Interviewer: How does a small helical protein grip a surface where hydroxyl groups, backbone and scattered charges mingle with small nonpolar patches? That is the problem posed by this site on the regulatory protein ArsR from Thermovibrio.

The target sequence is: MKFERFSEAVKILGDRTRLRLIRLLMERPVFVCEASAVLGLSTPTVSVHFSKLKQFGFVKDRKEGQKVMYSLAEPPDPCLKLVLEGVLQYLRTSDEFDEDIERLKSVDISKVCPYEGGNSEEENA

The starting minibinder is: GLPEEIERRYREGGLEGLFEAMAEVYAKYFDAEAERVDFDIEELKRMYREDPERLLRDFEEQVRVGFDDPEVRRRMRRVRDLFMRIIMREDQ

Computed backbone of the complex, before any changes:
């Protein structure tokens, strides 16, 4: 791995919003809309941050219908794998994002993640 | 250009037109593999009502993080400034 790419990957992990996202993913895989609701950020802002994490293999995505779900991944680069492991170890013992985790436990996916046809009006006539 | 198009959409459709145009910009410029969820206009209106300055900071973060091309960034900052002027007028 070239130095500039490694340096960029470390900078990506040094962002507060991205560390908040990683902390959520330590609990379980999440939909972008769930993370948006928990962090109080717009869906496009969360998507951009997840995309940056995906670029270096820190997370992976999966389409489930019209929604995108993210989960932690194992970077193929051995140095980045160790860096991520250090970040996860720190976050596991920190209480910095406990409020985010409590909000994630309370998320009602049917309310925060609209599916096809919108979630506020389900007409089953 | 992009700022002029956004301003036209606002003139034609008000705040709804503005938010729709913003959702289209996000869909165009974000990573296609990270499927962009459709912008919920009512969610944007709610965020604006709760804290318009927080919504603008959210927007600046998107520009900073989501657009690598300096020319696109410059255009998006002009769009942000237009958005701020419109939102502050509507809030009065």
């Amino acid at each position: 791995m070239k130095f500039e790419r490694f340096s960029e990957a470390v900078k990506i992990l040094g962002d507060r919003t991205r560390l908040r996202l990683i902390r959520l993913l330590m609990e379980r895989p999440v939909f972008v809309c769930e993370a948006s609701a928990v962090l109080g950020l717009s869906t496009p802002t969360v998507s951009v941050h997840f995309s940056k994490l995906k670029q270096f293999g820190f997370v992976k995505d999966r389409k489930e219908g019209q929604k995108v779900m993210y989960s932690l991944a194992e970077p193929p680069d051995p140095c980045l794998k160790l860096v991520l492991e250090g970040v996860l170890q720190y976050l596991r013992t920190s209480d910095e994002f406990d409020e985010d985790i409590e909000r994630l436990k309370s998320v009602d996916i049917s309310k925060v993640c609209p599916y096809e046809g919108g979630n506020s009006e389900e007409e089953n006539a | 250009g992009l700022p002029e198009e956004i301003e036209r959409r606002y003139r034609e459709g008000g705040l709804e037109g503005l938010f729709e145009a913003m959702a289209e910009v996000y869909a165009k410029y974000f990573d296609a593999e990270a499927e962009r969820v459709d912008f919920d206009i009512e969610e944007l209106k709610r965020m604006y009502r709760e804290d318009p300055e927080r919504l603008l900071r959210d927007f600046e973060e998107q520009v900073r993080v989501g657009f690598d091309d300096p020319e696109v960034r410059r255009r998006m900052r002009r769009v942000r400034d237009l958005f701020m002027r419109i939102i502050m007028r509507e809030d009065q």

Designer: Polar groups need partners to replace the water they lose, while nonpolar patches need a close fit. Every structure and binding effect we discuss is computed, not measured.

Interviewer: The starting design is the current lead, and edits are always to the binder. Take Asp58Gly with Gln62Thr. In helix 4, Asp58 hydrogen-bonds to target Ser42 and Thr45, while Gln62 bonds to Thr45 and touches Pro44. How does this mutant fare?

Designer: It is predicted to fare worse, with no reliable binding arrangement. Glycine has no bonding side chain and threonine has less reach, so either edit could be responsible.

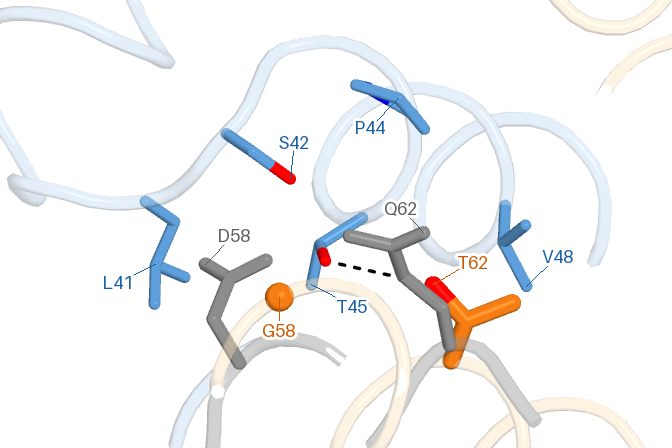
Gln62Thr and Asp58Gly near target Ser42, Pro44 and Thr45, with old side chains gray, new ones orange and target residues blue. These views use one predicted model apiece and draw its polar contacts as dashes; the text follows the consensus of the predictions, so the two can differ.

Interviewer: Arg36, in helix 3, has no lasting target contact. What is the net effect of Arg36Tyr?

Designer: Essentially none is predicted. The ring rests against target Lys63 and Val68, but that apparently adds little, and Arg36 stays.

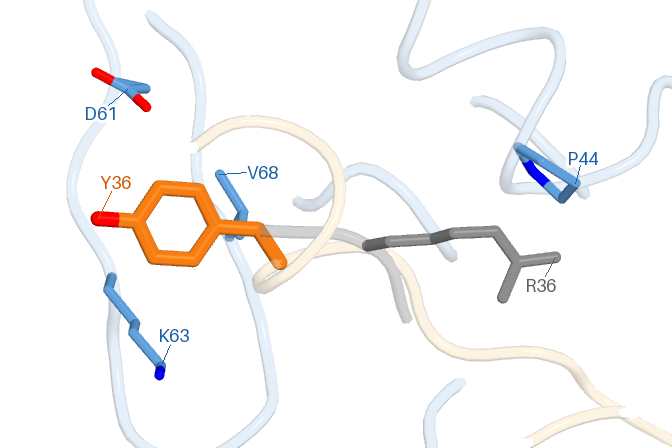
Arg36Tyr with target Lys63 and Val68.

Interviewer: Evaluate Phe30Val with Glu43Asp. Phe30, in helix 2, leans on target Val48, and Glu43, in helix 3, grazes target Ser36.

Designer: A worse binder in the prediction, with no dependable placement. Both side chains shorten and may fall short of the target, but their effects can't be separated.

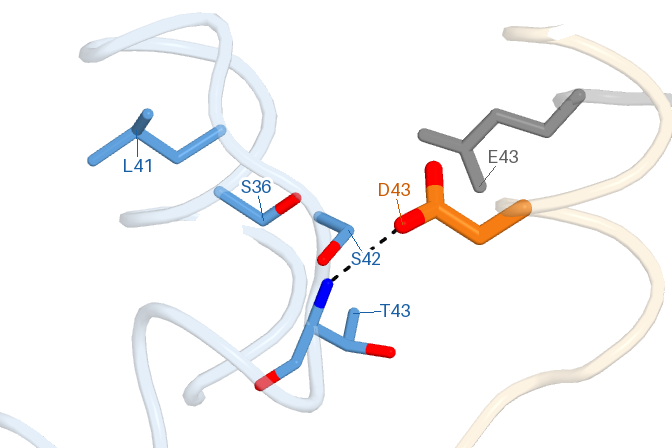
Glu43Asp with target Ser36, Ser42 and Thr43.

Interviewer: Val65, in helix 4, nestles against target Val48, His49 and Lys52. How does Val65Ile compare?

Designer: It fares worse computationally, and its position on the target becomes uncertain. Perhaps the spot has no room for another carbon.

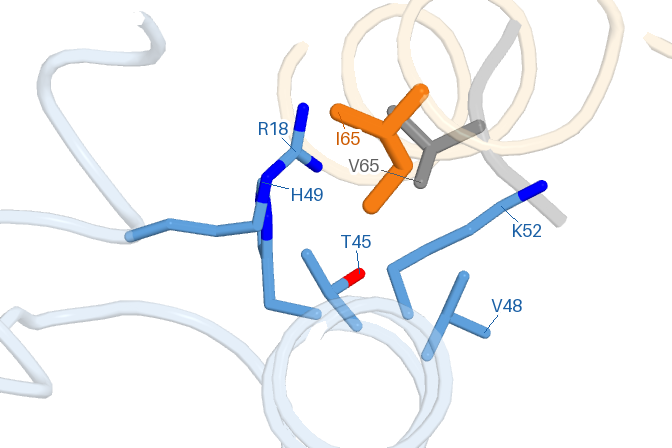
Val65Ile with target Val48, His49 and Lys52.

Interviewer: Next come Asp40Tyr and Glu43Trp in helix 3, with Arg54Asn and Glu60Arg in helix 4. Asp40 and Glu60 lack steady contacts, Glu43 brushes target Ser36, and Arg54 skims target Leu39 and Gly40. The net effect?

Designer: A large predicted gain, making this the current lead. Tyr40 covers target Ser42 and Pro44, Trp43 lies against Leu41 and Ser42, and Asn54 hydrogen-bonds to the Gly40 backbone. Binder Arg60 finds no partner. The binder shifts, bringing its Phe39 to target Pro114 and its Glu35 and Arg36 to Tyr115. Broader coverage plausibly helps, though no single edit can take the credit.

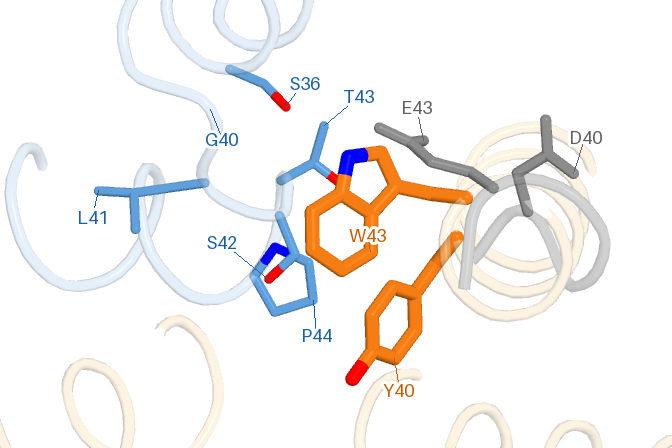
Glu43Trp and Asp40Tyr with target Leu41, Ser42 and Pro44.

Interviewer: Tyr26, in helix 2, now sits against target Pro44. Is Tyr26Leu better, worse or equivalent?

Designer: Worse, as modelled. Leucine loses the contact. Aromatic faces pair well with proline rings, and leucine probably lacks the reach and flat shape.

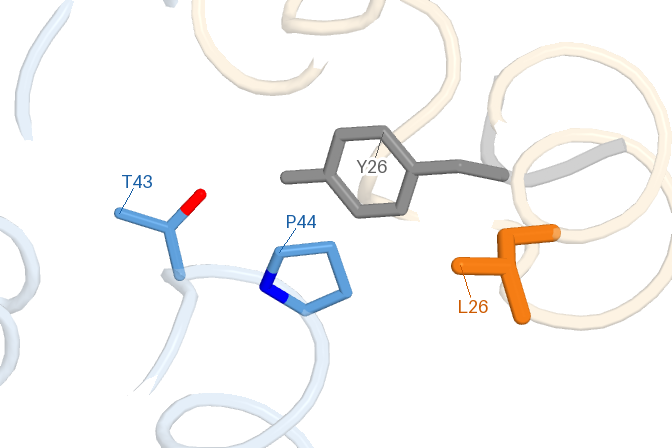
Tyr26Leu with target Thr43 and Pro44.

Interviewer: How does Tyr26Trp with Glu61Ala fare? Tyr26 touches target Pro44. Glu61, in helix 4, hydrogen-bonds to target Thr17 and His49 and touches Leu41 and Thr45, although it lies near the like-charged Asp15.

Designer: Far worse, by prediction. Trp26 still meets target Pro44, but Ala61 loses contact, the binder shifts, and its Arg64 loses a salt bridge to target Asp15. I suspect the missing glutamate bonds, though the bulkier ring may contribute.

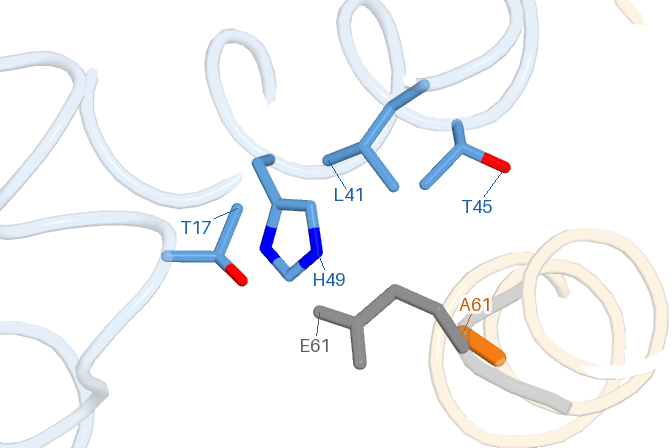
Glu61Ala with target Thr17, Thr45 and His49.

Interviewer: Consider Phe30Asn, Glu35Gly, Tyr40His and Gly66Ile together. On the target, Phe30 touches Val48, Glu35 touches Gln66 and Tyr115, Tyr40 covers Ser42 and Pro44, and Gly66 bonds through its backbone to Lys52. What is the net effect?

Designer: A predicted loss. Asn30 only skims the target, Gly35 loses contact, His40 keeps just target Pro44, and Ile66 meets Val48 instead of Lys52. Reduced aromatic coverage is one possible cause among several.

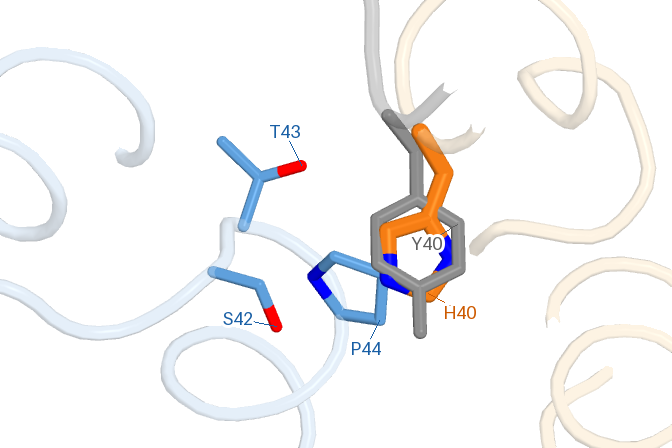
Tyr40His with target Ser42 and Pro44.

Interviewer: Evaluate Glu33Arg, Arg36Phe, Arg57Met and Asp58Gln. Loop residue Glu33 forms a salt bridge with target Lys63, Arg36 touches target Tyr115, Arg57 has no steady partner, and Asp58 bonds to target Ser42 and Thr45.

Designer: A far worse binder in the model, with no trustworthy arrangement. Arg33 could repel target Lys63, and Gln58 may be too long for aspartate's bonds, but neither edit is isolated.

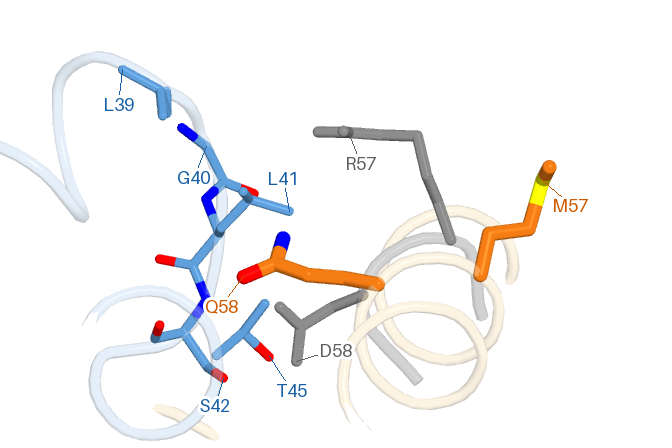
Asp58Gln and Arg57Met, overlaid on the earlier design's pose, near target Gly40, Ser42 and Thr45.

Interviewer: Val65 still touches target Val48, His49 and Lys52. How does Val65Ile fare in the current lead?

Designer: It is predicted to fare worse here too. Isoleucine keeps target Val48 and His49 and bonds to Lys52 through its backbone, while binder Arg36 leaves target Tyr115. The extra bulk may disturb how the binder sits.

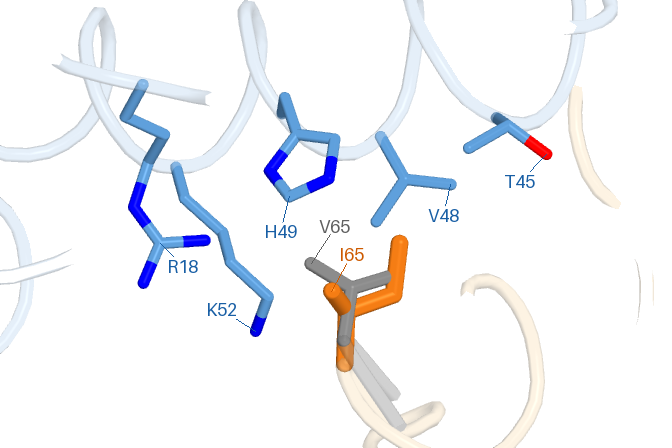
Val65Ile with target Val48, His49 and Lys52.

Interviewer: Glu35, in helix 3, lies against target Gln66 and Tyr115. What is the net effect of Glu35Ala?

Designer: A computed gain, and this mutant becomes the current lead. Alanine keeps target Tyr115, and binder Gln62 gains a hydrogen bond to target Ser42. Glutamate had no salt bridge in this arrangement, so removing it may spare the cost of partly burying a charge.

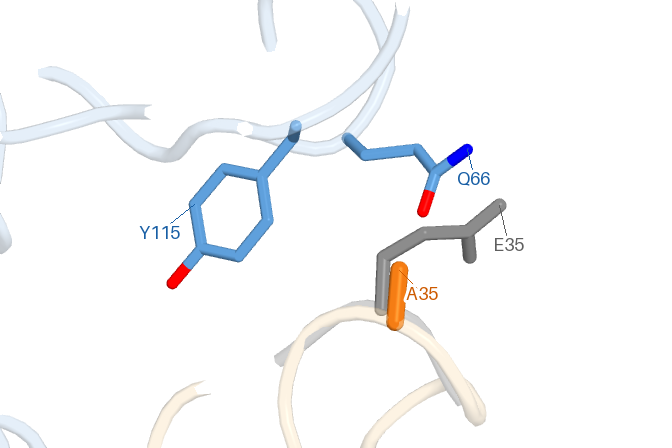
Glu35Ala with target Gln66 and Tyr115.

Interviewer: Trp43 rests on target Leu41 and Ser42. Is Trp43Glu better, worse or equivalent?

Designer: Worse, in the prediction. Glutamate touches target Ser42 and hydrogen-bonds to Thr43, including its backbone, but gives up Leu41. Binder Val65 and Gly66 also lose target Lys52. In this setting the new bonds seem not to repay the losses.

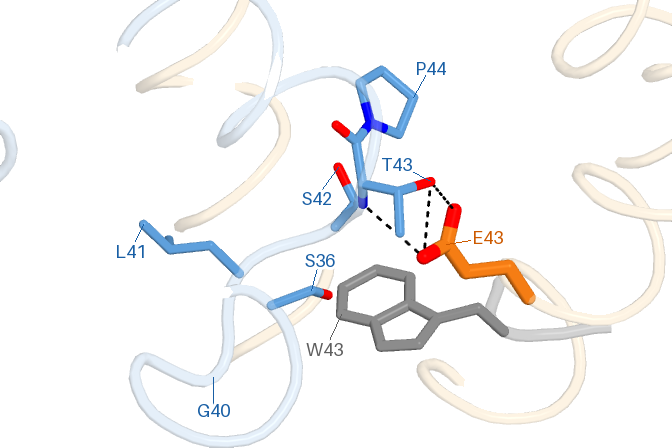
Trp43Glu with target Leu41, Ser42 and Thr43.

Interviewer: Arg64, in helix 4, makes a salt bridge with target Asp15. How does Arg64Met fare?

Designer: Far worse, as computed. Methionine is long but uncharged and holds no contact, and binder Gly66 and Phe67 slip off the target too. Arginine probably both anchors this end of the helix and offsets the repulsion between binder Glu61 and target Asp15.

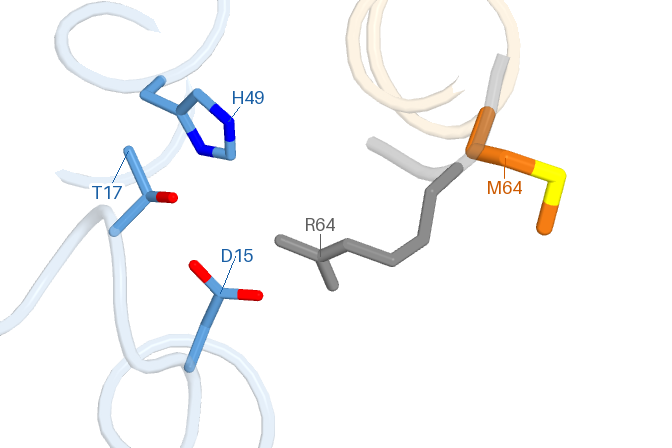
Arg64Met with target Asp15, Thr17 and His49.

Interviewer: What is the net effect of Glu42Arg with Gln62Arg? Glu42, in helix 3, has no stable contact, while Gln62 bonds to target Ser42 and Thr45.

Designer: A large predicted loss. Arg42 merely grazes target Glu123, and Arg62 lies on Thr45 and Val48 without those bonds. The binder shifts, pulling its Tyr26 and Phe30 off target Pro44 and Val48. Arg62 may crowd the interface, though the edits aren't separated.

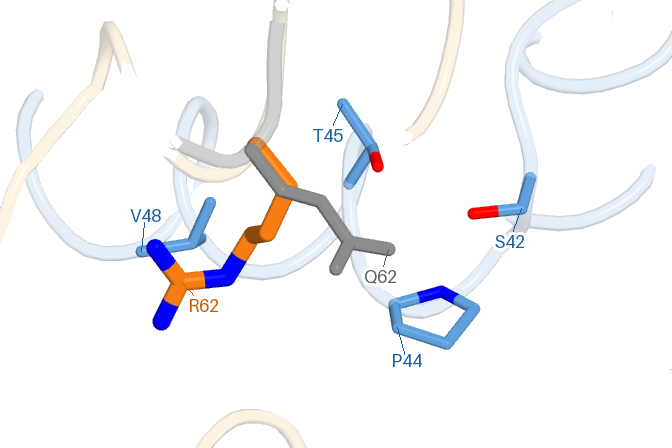
Gln62Arg with target Ser42, Thr45 and Val48.

Interviewer: Evaluate Tyr26His, Ala35Glu, Phe39Ala and Asn54Gln. On the target, Tyr26 touches Pro44, Ala35 touches Tyr115, Phe39 spans Thr43, Val112, Pro114 and Tyr115, and Asn54 bonds to the Gly40 backbone.

Designer: A far worse binder, by prediction. His26 loses contact and Ala39 keeps only target Tyr115. Glu35 bonds to that tyrosine through its backbone, and Gln54 retains target Gly40. Losing the large rings is a likely cause, but the mutant also reverses the favorable edit at 35.

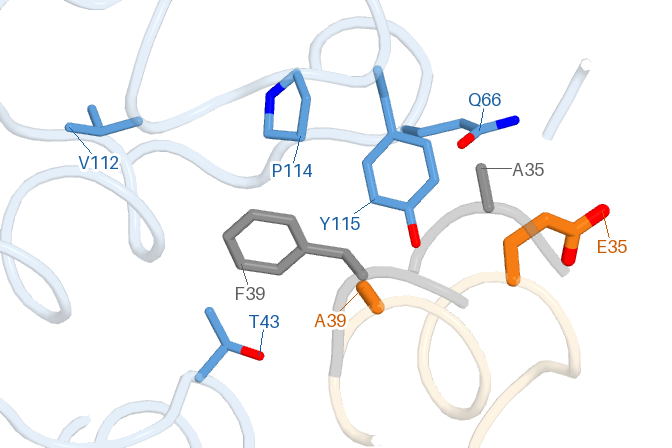
Phe39Ala and Ala35Glu with target Val112, Pro114 and Tyr115.

Interviewer: How does Arg36Gln with Trp43Glu fare? Arg36 rests on target Tyr115, and Trp43 on target Leu41 and Ser42.

Designer: It is predicted to fare better, and both edits enter the current lead. Gln36 only brushes target Tyr115, and Glu43 again bonds to target Thr43. Binder Glu33 regains its salt bridge to target Lys63, and binder Met47 meets target Ser42. Since Trp43Glu alone was unfavorable, Arg36Gln makes the difference in this pairing, perhaps by freeing Glu33 from a nearby positive charge. Its effect alone is unknown.

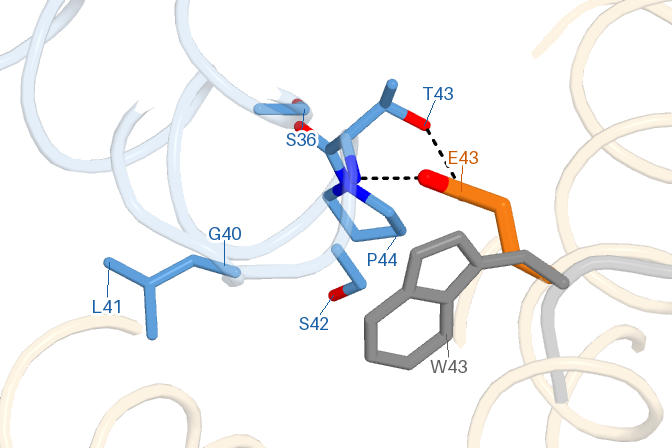
Trp43Glu with target Leu41, Ser42 and Thr43.

Interviewer: Glu61 still bonds to target Thr17 and His49 and touches Thr45, close to Asp15. What is the net effect of Glu61Gly?

Designer: A large computed loss. Glycine holds no contact, and the bridge from binder Arg64 to target Asp15 disappears, as in the mutant containing Glu61Ala. Glutamate's bonds apparently outweigh the repulsion, and it may help position Arg64. Glycine could also loosen the helix.

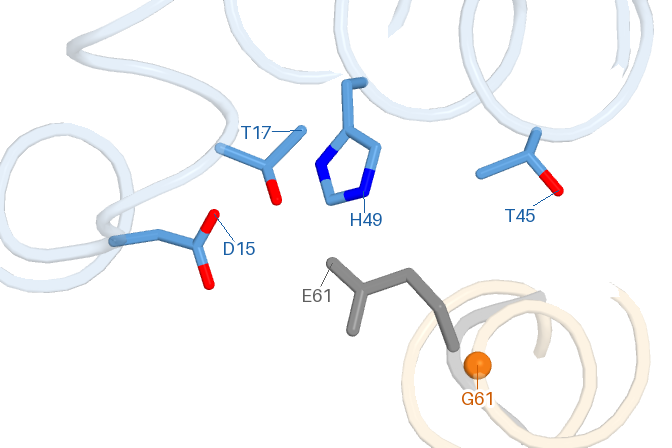
Glu61Gly with target Asp15, Thr17 and His49.

Interviewer: Gln62 now hydrogen-bonds to target Thr45. Is Gln62Val better, worse or equivalent?

Designer: Worse, as modelled. Valine touches target Pro44 and Thr45 but cannot replace the bond, and binder Glu61 loses its bond to target Thr17. This spot seems to favor a neutral amide with glutamine's reach.

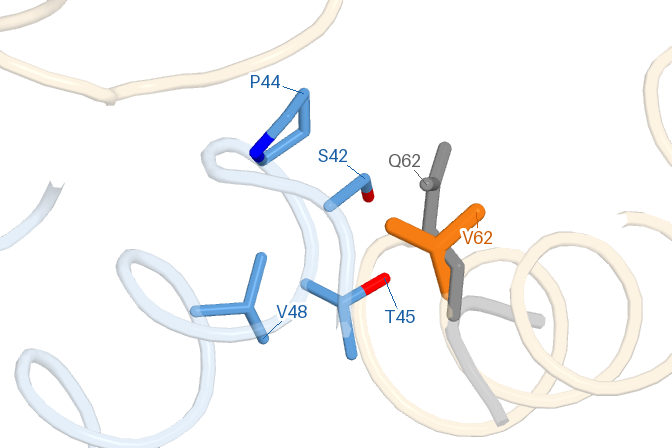
Gln62Val with target Pro44 and Thr45.

Interviewer: How does a mutant with Glu33Leu, Glu43Lys, Gln62Leu and Gly66Ala fare? On the target, Glu33 pairs with Lys63, Glu43 bonds to Thr43, Gln62 bonds to Thr45, and Gly66 skims Val48.

Designer: Far worse in the prediction, with no credible placement. Leucine offers neither charge nor side-chain hydrogen bonds, and lysine can't accept bonds as glutamate does. The combined polar losses could explain it.

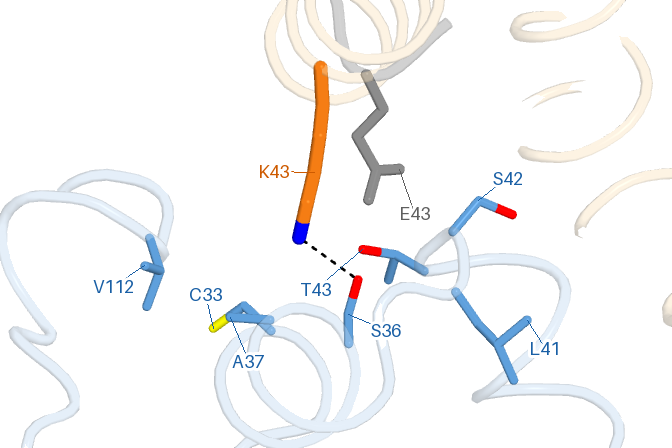
Glu43Lys with target Ser36, Ser42 and Thr43.

Interviewer: Which design is best overall?

Designer: The one carrying Glu35Ala, Arg36Gln, Asp40Tyr, Arg54Asn and Glu60Arg, with position 43 back at its original glutamate. It is predicted to bind far better than the start, with a confidently modelled interface.

Its sequence is: GLPEEIERRYREGGLEGLFEAMAEVYAKYFDAEAAQVDFYIEELKRMYREDPENLLRDFREQVRVGFDDPEVRRRMRRVRDLFMRIIMREDQ

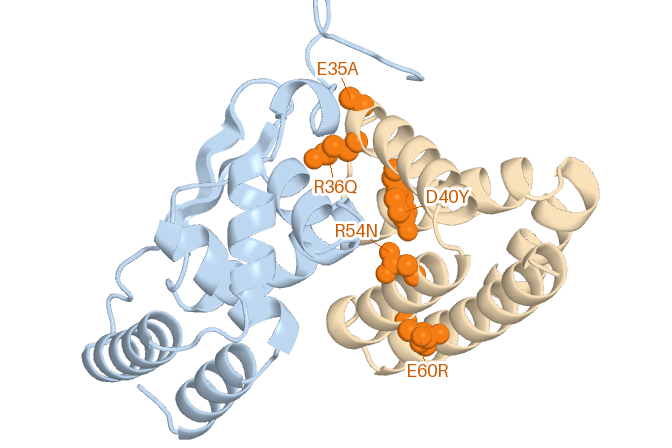
The final complex, with the target pale blue, the binder pale orange and side chains that differ from the start as orange spheres.

Interviewer: So what does this target want from a binder?

Designer: The predictions favor a polar network along binder helix 4. The clearest evidence supports Glu61 bonding to target Thr17 and His49, Arg64 pairing with target Asp15, and Gln62 bonding to target Thr45, with a compact Val65 against target Val48 and His49. Binder Asp58 and Asn54 extend the network to target Ser42 and Gly40, though neither is changed alone.

Beside that, they favor aromatic cover: binder Tyr26 and Tyr40 on target Pro44, Phe30 on target Val48, and Phe39 on target Pro114 and Tyr115. Of these, only Tyr26 is tested singly. Binder position 35 prefers alanine to glutamate, and Glu43, bonding to target Thr43, is favored over tryptophan when Gln36 accompanies it. Binder Glu33 and Asp68 supply salt bridges to target Lys63 and Lys52.

They argue against enlarging Val65, shrinking the rings, trading bonded polar side chains for nonpolar ones, or removing Glu61 merely because a like charge sits nearby.